The target is the ubiquinone biosynthesis protein UbiV from Alphaproteobacteria.

Target sequence: MTSITLGPLLFNWKPDAFRDFYFRMADAEAIDIVHVGEVVCSKRTPFLDPVIPEVIERLQASGKQVVASSLALIMNDREAAQARDLAESGLLVEANDISVAAMMAGRSFVAGPLLNIYNEGTLATLEAMGAVRVCLPAELAADAIGQLAAKAKMGIEVQAFGRLPLAISARCYAARARGLSKDGCQYVCADDPDGMAVETLDEVPFLAVNGTQTMSYHHMSLLGEVGDLVRRGVSSIRLWPHVTDMAQVAGLFRAVLDGRLAPAEAEDRLAALVPGAEFANGYIHGRPGHQYVEMEL

Starting minibinder sequence: GKVYLSIEDLPKLAYYLLGPSSKVVGVIKDDNTLTIIAQNDDTVVTFIFDDDDDDDDDDSLLRIRKSDVDDN

Modelled complex:
């Protein structure tokens, strides 16, 4: 049976909202695996650290598999020490930087999407290091995913919903946009809990900013494609958290995977859950990532 | 609008905007600006990297223009 993974929360939500969100996700029957941990900006961790233990306990008590996602851009000794503490924590770790994967060598770990595993050779290397699941980068088309899944000895996960994580910078545009430096950022990325839209010079929205992270403007949705991806050997789909009822989002993917809901009807219901969202699925079809290829019905 | 982007991440952004068949058709460099023009069959994207921030990091402030190929 295909697992549904709730990816780590990439946005900067207040600690109470963070905790309450994961408590609700603990009750979501459609979600099998839940990632926790700060991936984007290490300055957020002191605010979240006090609530992380109770979030993990609640998720585990509900029967969820909990995975601790690492920071993706490790730039200093403090961040490297935090990564080592995570690697030694006893939790199943998602490595989002190759240095974290190296710390986990010889033990089971999850290879995160920011490791950019595009080919068989990299896949085999991470398997040899102990990877038990990989979340593939979003850029891969369905045929490429199928070829990797045919060779893999570990679980293959694809990203199926949400703004696409594109890049993480050493500098914070959320702070810059408000006339602040990164050192004095006042955590203003929290003002955009679903991302700050960014337009081209021609006033077309095309990206979103989440602190130091650049993301797509469009929400990827693979509701029409997940059935085919499972037939190609995908064992897990990843849903990125957003400001909406993610339990209902996961329920739509589960119903489609189980054949209980037509994908086109599920997409209509998804649109109601994220009003104003523009959807994309171009990558899976070998097209630009922002494009949407209509379902055949 | 603007974002911070390392030049090393440009291929991922170009792939998002233009897909796998894109090609670079122009590179323009002056004192403070690097301009990269890429296109596919339908779309031209102009990436403008400004280096006029006072920080010395490799991440540049990126501006983007997107237009149709028939406007060349």
């Amino acid at each position: 049976m295909t697992s549904i993974t709730l990816g780590p929360l990439l946005f900067n939500w207040k600690p109470d909202a963070f905790r309450d969100f994961y408590f609700r996700m603990a009750d979501a029957e459609a979600i099998d695996i839940v990632h926790v941990g700060e991936v984007v900006c290490s300055k957020r961790t002191p605010f979240l650290d006090p609530v992380i233990p109770e979030v993990i306990e609640r998720l585990q008590a509900s029967g969820k598999q909990v995975v601790a996602s690492s920071l993706a851009l490790i730039m200093n000794d403090r961040e490297a020490a935090q990564a080592r503490d995570l690697a030694e924590s006893g939790l199943l770790v998602e490595a989002n930087d190759i240095s974290v994967a190296a710390m986990m060598a010889g033990r089971s770990f999850v290879a995160g999407p920011l490791l950019n595993i595009y080919n068989e050779g990299t896949l085999a290397t991470l398997e040899a290091m102990g990877a038990v699941r990989v979340c593939l980068p979003a850029e891969l088309a369905a045929d490429a995913i199928g070829q990797l899944a045919a060779k893999a000895k570990m679980g293959i996960e694809v990203q199926a919903f949400g703004r696409l994580p594109l890049a993480i910078s050493a500098r914070c545009y959320a702070a810059r946009a408000r006339g602040l430096s990164k050192d004095g950022c006042q955590y203003v990325c929290a003002d955009d809990p679903d991302g700050m839209a960014v337009e081209t010079l021609d006033e077309v929205p095309f990206l979103a900013v989440n602190g130091t992270q650049t993301m797509s403007y469009h929400h990827m949705s693979l509701l029409g494609e997940v059935g085919d991806l499972v037939r190609r050997g995908v064992s897990s789909i990843r849903l990125w958290p957003h400001v909406t009822d993610m339990a209902q989002v996961a329920g739509l993917f589960r119903a489609v995977l189980d054949g209980r809901l037509a994908p086109a009807e599920a997409e209509d219901r998804l649109a109601a859950l994220v009003p104003g969202a523009e959807f994309a699925n171009g990558y899976i079809h070998g097209r630009p990532g922002h494009q949407y290829v209509e379902m055949e019905l | 609008g603007k974002v911070y982007l390392s030049i090393e991440d440009l291929p991922k952004l170009a792939y998002y905007l233009l897909g796998p068949s894109s090609k670079v058709v122009g590179v323009i460099k002056d004192d403070n600006t690097l301009t990269i023009i890429a296109q596919n069959d339908d779309t031209v994207v102009t990436f403008i990297f400004d280096d006029d921030d006072d920080d010395d990091d490799d991440d540049s402030l990126l501006r983007i223009r997107k237009s149709d190929v028939d406007d060349n």

All structures and effects on binding described here are computational predictions, not measurements.

## Round 1: p.Tyr15Met

Predicted binding verdict for p.Tyr15Met in the binder: steady. Tyr15, in the binder's first helix, rests against target Glu139 and Tyr283. Methionine keeps both partners, and its backbone gains a hydrogen bond to the backbone of target Gly289.

A long, flexible, nonpolar side chain can apparently cover this surface about as well as a ring, which suggests that the tyrosine hydroxyl is dispensable. With no clear gain, the starting design remains the template, meaning the best design so far, on which the next mutations are made.

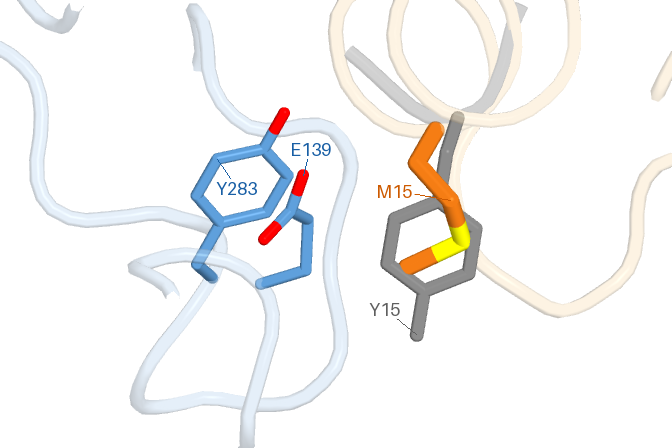
Close-up of p.Tyr15Met with target Glu139 and Tyr283, showing the old side chain in gray, the new one in orange and target residues in blue. Throughout, dashed lines are the polar contacts of just the one model drawn; the text goes by what most predictions agree on, which may be fewer bonds.

## Round 2: p.Tyr4Leu

Relative to the template, p.Tyr4Leu makes the predicted interaction with UbiV weaker. Tyr4, in the binder's first strand, lies against target Arg171, Cys172, Tyr173 and Arg176, and hydrogen bonds to Arg176. Leucine loses that bond and the contact with Cys172. Binder Leu61 also parts from target Tyr173.

Tyrosine probably suits this patch because it offers a broad ring to arginine and aromatic side chains, along with a polar tip. Leucine has neither, and Tyr4 stays.

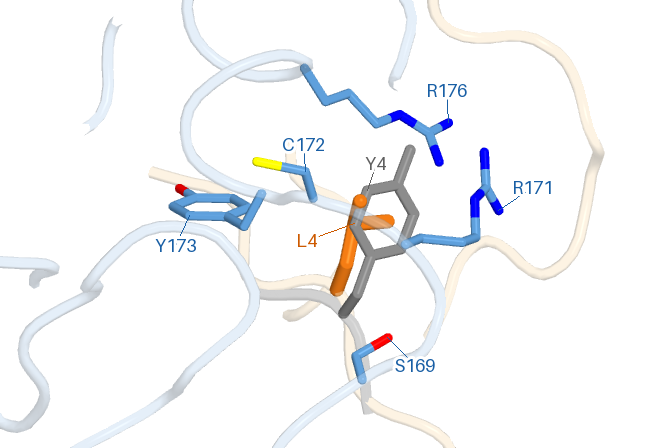
Close-up of p.Tyr4Leu with target Ser169, Arg171, Cys172, Tyr173 and Arg176.

## Round 3: p.Leu18Ala

Applied to the template, p.Leu18Ala is predicted to disfavor binding strongly. Leu18, in the binder's first helix, only grazes target Pro288, yet the alanine variant cannot be placed reliably on the target.

So slight a contact does not explain the loss. One possibility is that leucine supports the binder's own fold, holding the helix in position for its neighbors to reach UbiV. The template keeps Leu18.

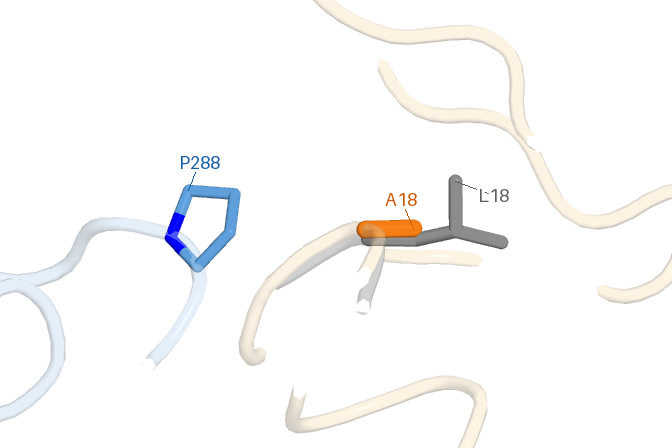
Close-up of p.Leu18Ala beside target Pro288.

## Round 4: p.Leu17His + p.Asn40Thr + p.Asp53Glu

With p.Leu17His + p.Asn40Thr + p.Asp53Glu, the binder is expected to bind far worse. In the template, helix residue Leu17 leans on target Phe206, and its backbone hydrogen bonds to target His290. Binder Asn40, in the third strand, brushes target Pro288, while loop residue Asp53 forms salt bridges with target Arg171 and Arg176.

The variant has no trustworthy bound arrangement, so its contacts are unknown. A polar histidine may be a poor partner for phenylalanine, but any of the three mutations could be responsible. None is kept.

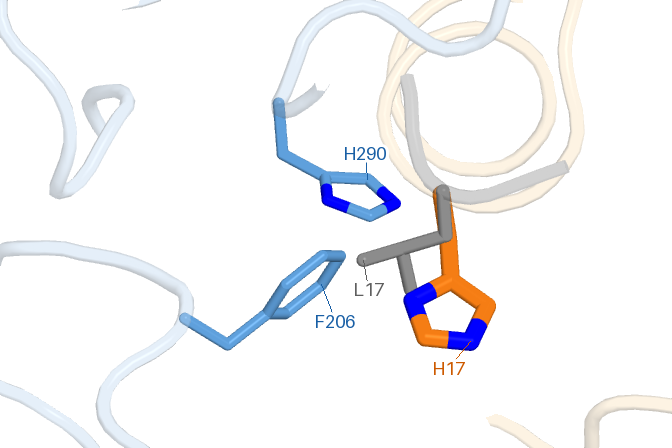
Close-up of p.Leu17His with target Phe206 and His290.

## Round 5: p.Leu18Glu + p.Ile64Asp + p.Lys66Ala

For p.Leu18Glu + p.Ile64Asp + p.Lys66Ala, the computed effect on binding is highly unfavorable. In the template's fifth strand, Ile64 pairs its backbone with that of target Leu201 and touches target Phe206, while the Lys66 backbone hydrogen bonds to target Asp202. No dependable placement emerges for the variant.

Replacing hydrophobic residues with carboxylates is costly wherever water is excluded, and that could apply at binder position 18 or 64. This fits the earlier result with alanine at 18, although the effects cannot be separated. The template is unchanged.

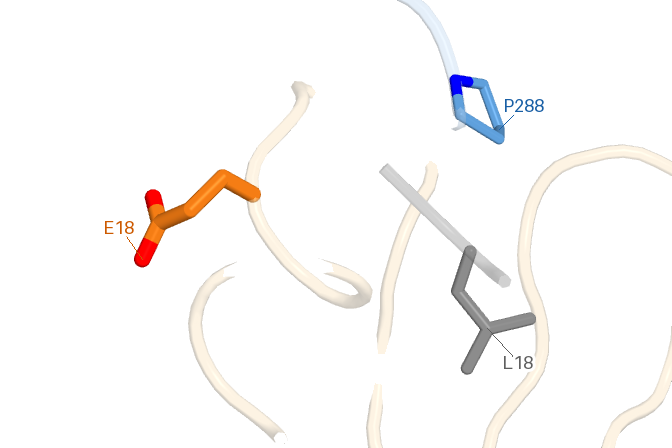
Close-up of p.Leu18Glu near target Pro288, with the variant superimposed on the earlier design's pose.

## Round 6: p.Leu13Met + p.Asp53Ser + p.Asp55Leu

Predicted binding verdict for p.Leu13Met + p.Asp53Ser + p.Asp55Leu: worsened. In the binder's helix, methionine preserves the contact that Leu13 makes with target Leu207. In its loop, Ser53 gives up the salt bridges to target Arg171 and Arg176. Leu55 loses the bridge to Arg171 and only skims Arg176.

The binder also shifts on the target, separating its Tyr4 from target Arg171. Removing negative charge opposite the arginines is a plausible cause, though the methionine may contribute. These mutations are dropped.

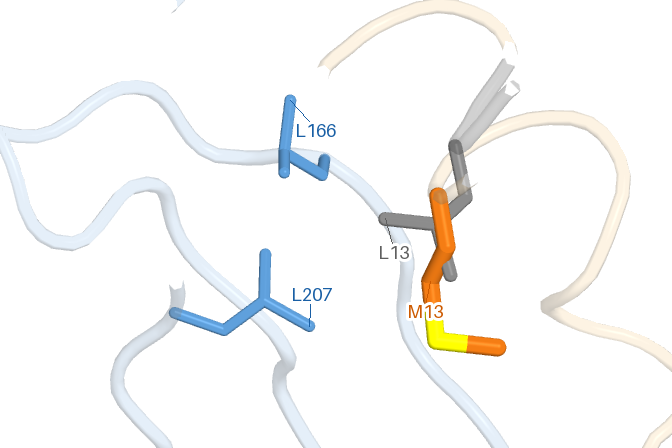
Close-up of p.Leu13Met with target Leu166 and Leu207.

## Round 7: p.Leu5Tyr

Compared with the template, p.Leu5Tyr makes the modelled interaction weaker. Leu5, in the binder's first strand, hardly reaches target Ala167. Tyrosine engages more, lying against target Tyr173 and hydrogen bonding to target Thr214.

However, the binder moves, and its Lys2, Val3 and Tyr4 lose their respective contacts with target Tyr173, Leu207 and Arg171. The larger ring seems to gain its contacts at the expense of its neighbors, so a new hydrogen bond need not mean a better interface. Leu5 is retained.

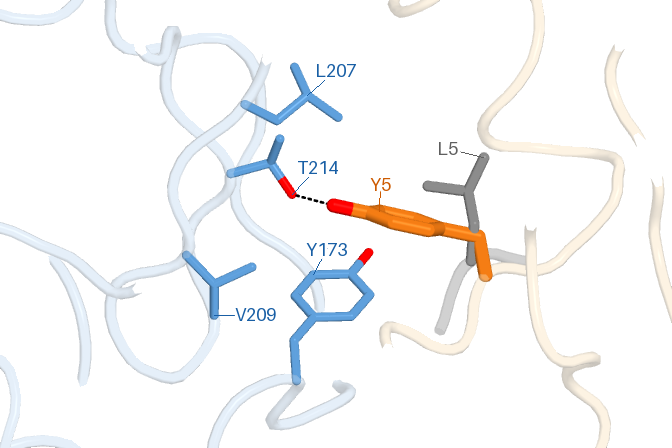
Close-up of p.Leu5Tyr with target Tyr173, Leu207, Val209 and Thr214, with the old binder superimposed on the new pose.

## Round 8: p.Ile48Val

Applied to the template, p.Ile48Val disfavors binding in the prediction. Ile48, in the binder's fourth strand, makes marginal contact with target Leu201. Valine, one carbon smaller, has no lasting contact with UbiV. Elsewhere, binder Tyr16 loses target Leu164, and binder Leu61 loses target Tyr173.

These indirect changes hint that isoleucine helps position other parts of the binder, but its own contact explains little. Ile48 stays.

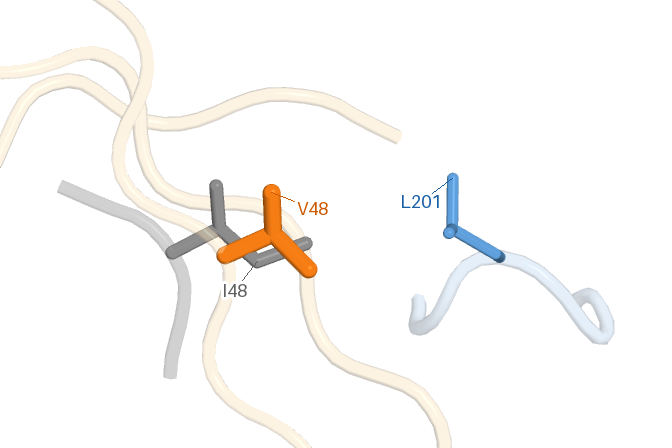
Close-up of p.Ile48Val beside target Leu201.

## Round 9: p.Lys2Glu + p.Asp9Asn + p.Ile64Val

With p.Lys2Glu + p.Asp9Asn + p.Ile64Val, the binder is predicted to bind better. Lys2, in the loop at its N terminus, simply rests on target Tyr173. Glutamate keeps that contact and adds a hydrogen bond to Tyr173 and a salt bridge with target Arg176. Helix residue Asn9 still meets target Ala167, and strand residue Val64 retains the backbone bond to target Leu201 and the contact with Phe206. Binder Asp59 loses a hydrogen bond to target Ser169.

Reversing a positive charge near an arginine is an appealing explanation, but no variant tests it alone. All three mutations enter the new template.

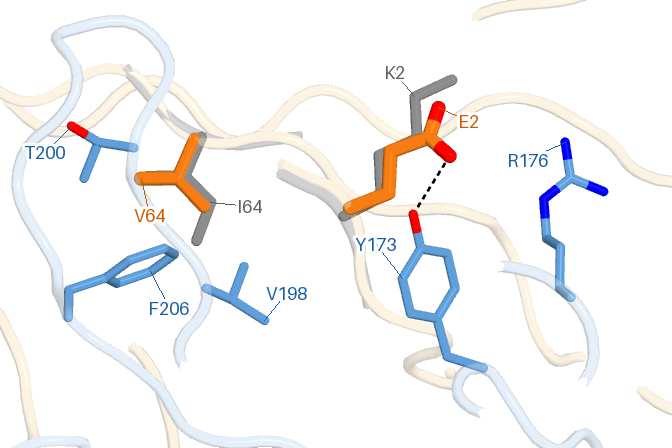
Close-up of p.Lys2Glu + p.Ile64Val with target Tyr173, Arg176, Val198, Thr200 and Phe206.

## Round 10: p.Glu2Leu + p.Leu5Ile + p.Arg65Gly

For p.Glu2Leu + p.Leu5Ile + p.Arg65Gly, the predicted effect on binding is very unfavorable. Binder Leu2 still touches target Tyr173 but cannot make glutamate's hydrogen bond or salt bridge. Ile5 sits more firmly against target Ala167. In the binder's fifth strand, losing Arg65 removes a salt bridge with target Asp202 and most of the contact with target Leu201.

Charge pairs thus vanish at separate sites, and glycine may also loosen the strand. The share of each mutation is unknown, and the round 9 template stands.

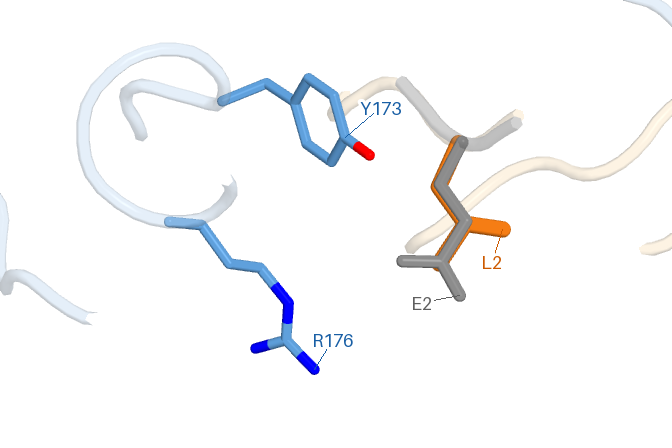
Close-up of p.Glu2Leu with target Tyr173 and Arg176.

## Round 11: p.Gly1Arg + p.Asp59Lys + p.Leu61Tyr

Computed binding verdict for p.Gly1Arg + p.Asp59Lys + p.Leu61Tyr: greatly worsened. The binder's terminal Gly1 lightly touches target Val198 and Glu199, whereas arginine reaches target Met196. Loop residue Asp59 hydrogen bonds to the backbone of target Ala170 and Arg171, but lysine merely grazes Arg171. Strand residue Leu61 lies against target Tyr173 and Arg176, and tyrosine holds neither. Binder Glu2 also loses its packing against Tyr173.

Lysine's side chain cannot accept hydrogen bonds as aspartate does, and it is likely repelled by the target's arginines, although the other mutations may matter as much. None is carried forward.

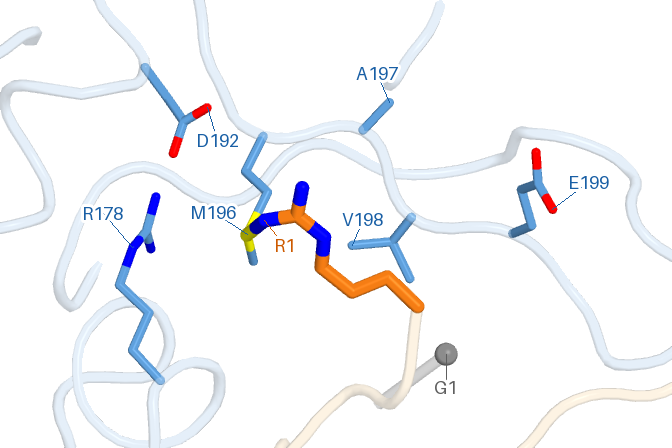
Close-up of p.Gly1Arg with target residues including Met196, Val198 and Glu199.

## Round 12: p.Ser60Lys

Relative to the template, p.Ser60Lys makes the predicted interaction stronger. At this position in the binder's fifth strand, neither serine nor lysine keeps in contact with UbiV. Elsewhere, binder Glu2 loses its salt bridge with target Arg176, which suggests that this bridge is not essential.

The contacts do not explain the gain, and an effect on the binder's own conformation or charge balance is only a guess. Lys60 joins the template.

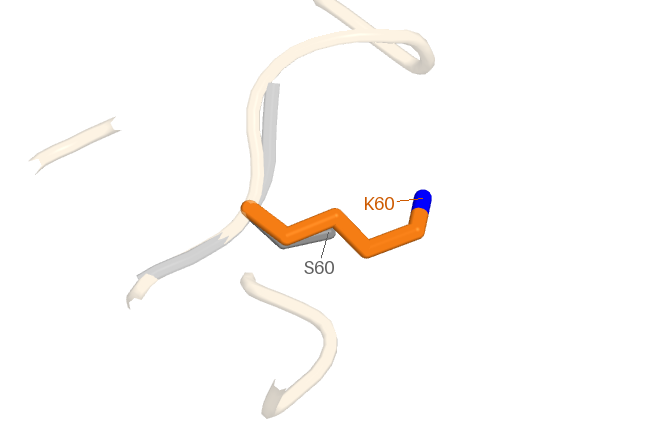
Close-up of p.Ser60Lys, with no target residue near enough to be drawn.

## Round 13: p.Gly1Leu + p.Asp52Glu + p.Val64Tyr

Applied to this template, p.Gly1Leu + p.Asp52Glu + p.Val64Tyr is expected to disfavor binding severely. Before the change, binder Gly1 and Val64 form backbone hydrogen bonds with target Glu199 and Leu201, respectively, and Val64 meets target Phe206. Loop residue Asp52 forms salt bridges with target Arg171 and Arg176.

The variant's position on the target is too uncertain to interpret. Tyrosine may be too bulky for a site that accepts isoleucine and valine, but the other mutations cannot be ruled out. All three are discarded.

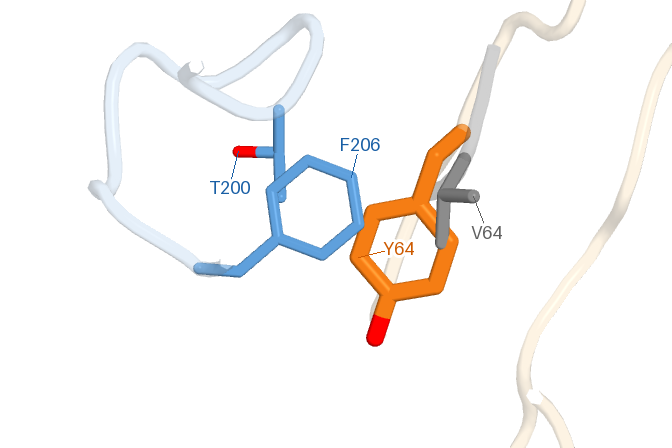
Close-up of p.Val64Tyr with target Thr200 and Phe206.

## Round 14: p.Asp68Ser

With p.Asp68Ser, the binder is predicted to bind about as well as before. Neither residue, late in the binder's fifth strand, makes a persistent contact with the target. Binder Tyr16 loses its backbone hydrogen bond with target His290, at no evident cost. The charge at position 68 seems to matter little, and the template keeps aspartate.

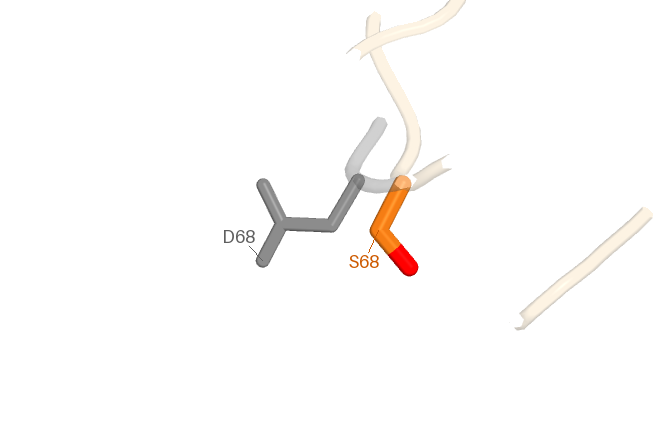
Close-up of p.Asp68Ser, with no target residue within drawing range.

## What UbiV wants from a binder

The best design is the template from round 12, carrying p.Lys2Glu + p.Asp9Asn + p.Ser60Lys + p.Ile64Val. Its predicted binding is far better than that of the starting design, and its interface is modelled with confidence.

Final sequence: GEVYLSIENLPKLAYYLLGPSSKVVGVIKDDNTLTIIAQNDDTVVTFIFDDDDDDDDDDKLLRVRKSDVDDN

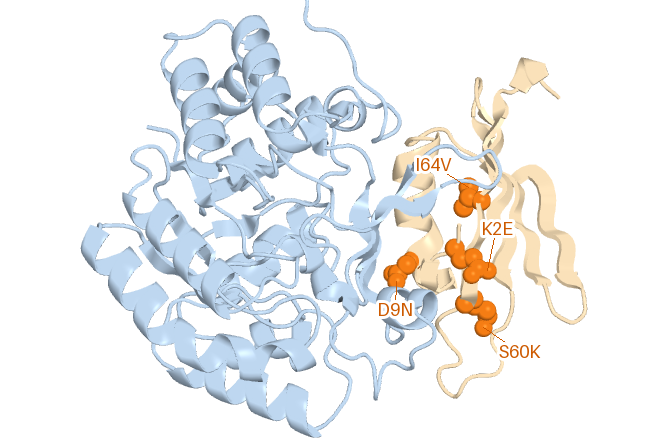
The whole final complex, with the target in pale blue, the binder in pale orange and side chains that differ from the start as orange spheres.

The predictions favor acidic and aromatic groups facing target Arg171, Tyr173 and Arg176. The binder supplies Glu2, Tyr4 and an aspartate-rich loop, in which Asp52, Asp54 and Asp59 make the final contacts, with Leu61 adding nonpolar packing.

Around target Val198, Phe206 and Leu207, the favored design uses aliphatic side chains: Val3, Leu13, Leu17 and Val64. Backbone hydrogen bonds from binder residues 1, 64 and 66 accompany them, and Arg65 pairs with target Asp202. On the binder's helix, Lys12 complements target Glu139, and Tyr16 packs extensively and hydrogen bonds to target His218, though neither is tested by mutation. Position 15 accepts tyrosine or methionine.

The predictions argue against shrinking binder Leu18 or Ile48, despite their scant target contact, and against leucine at position 4 or tyrosine at 5. Less certainly, since the evidence comes from combined mutations, they favor keeping the loop acidic, retaining Arg65, and avoiding a charged or bulky side chain at position 64.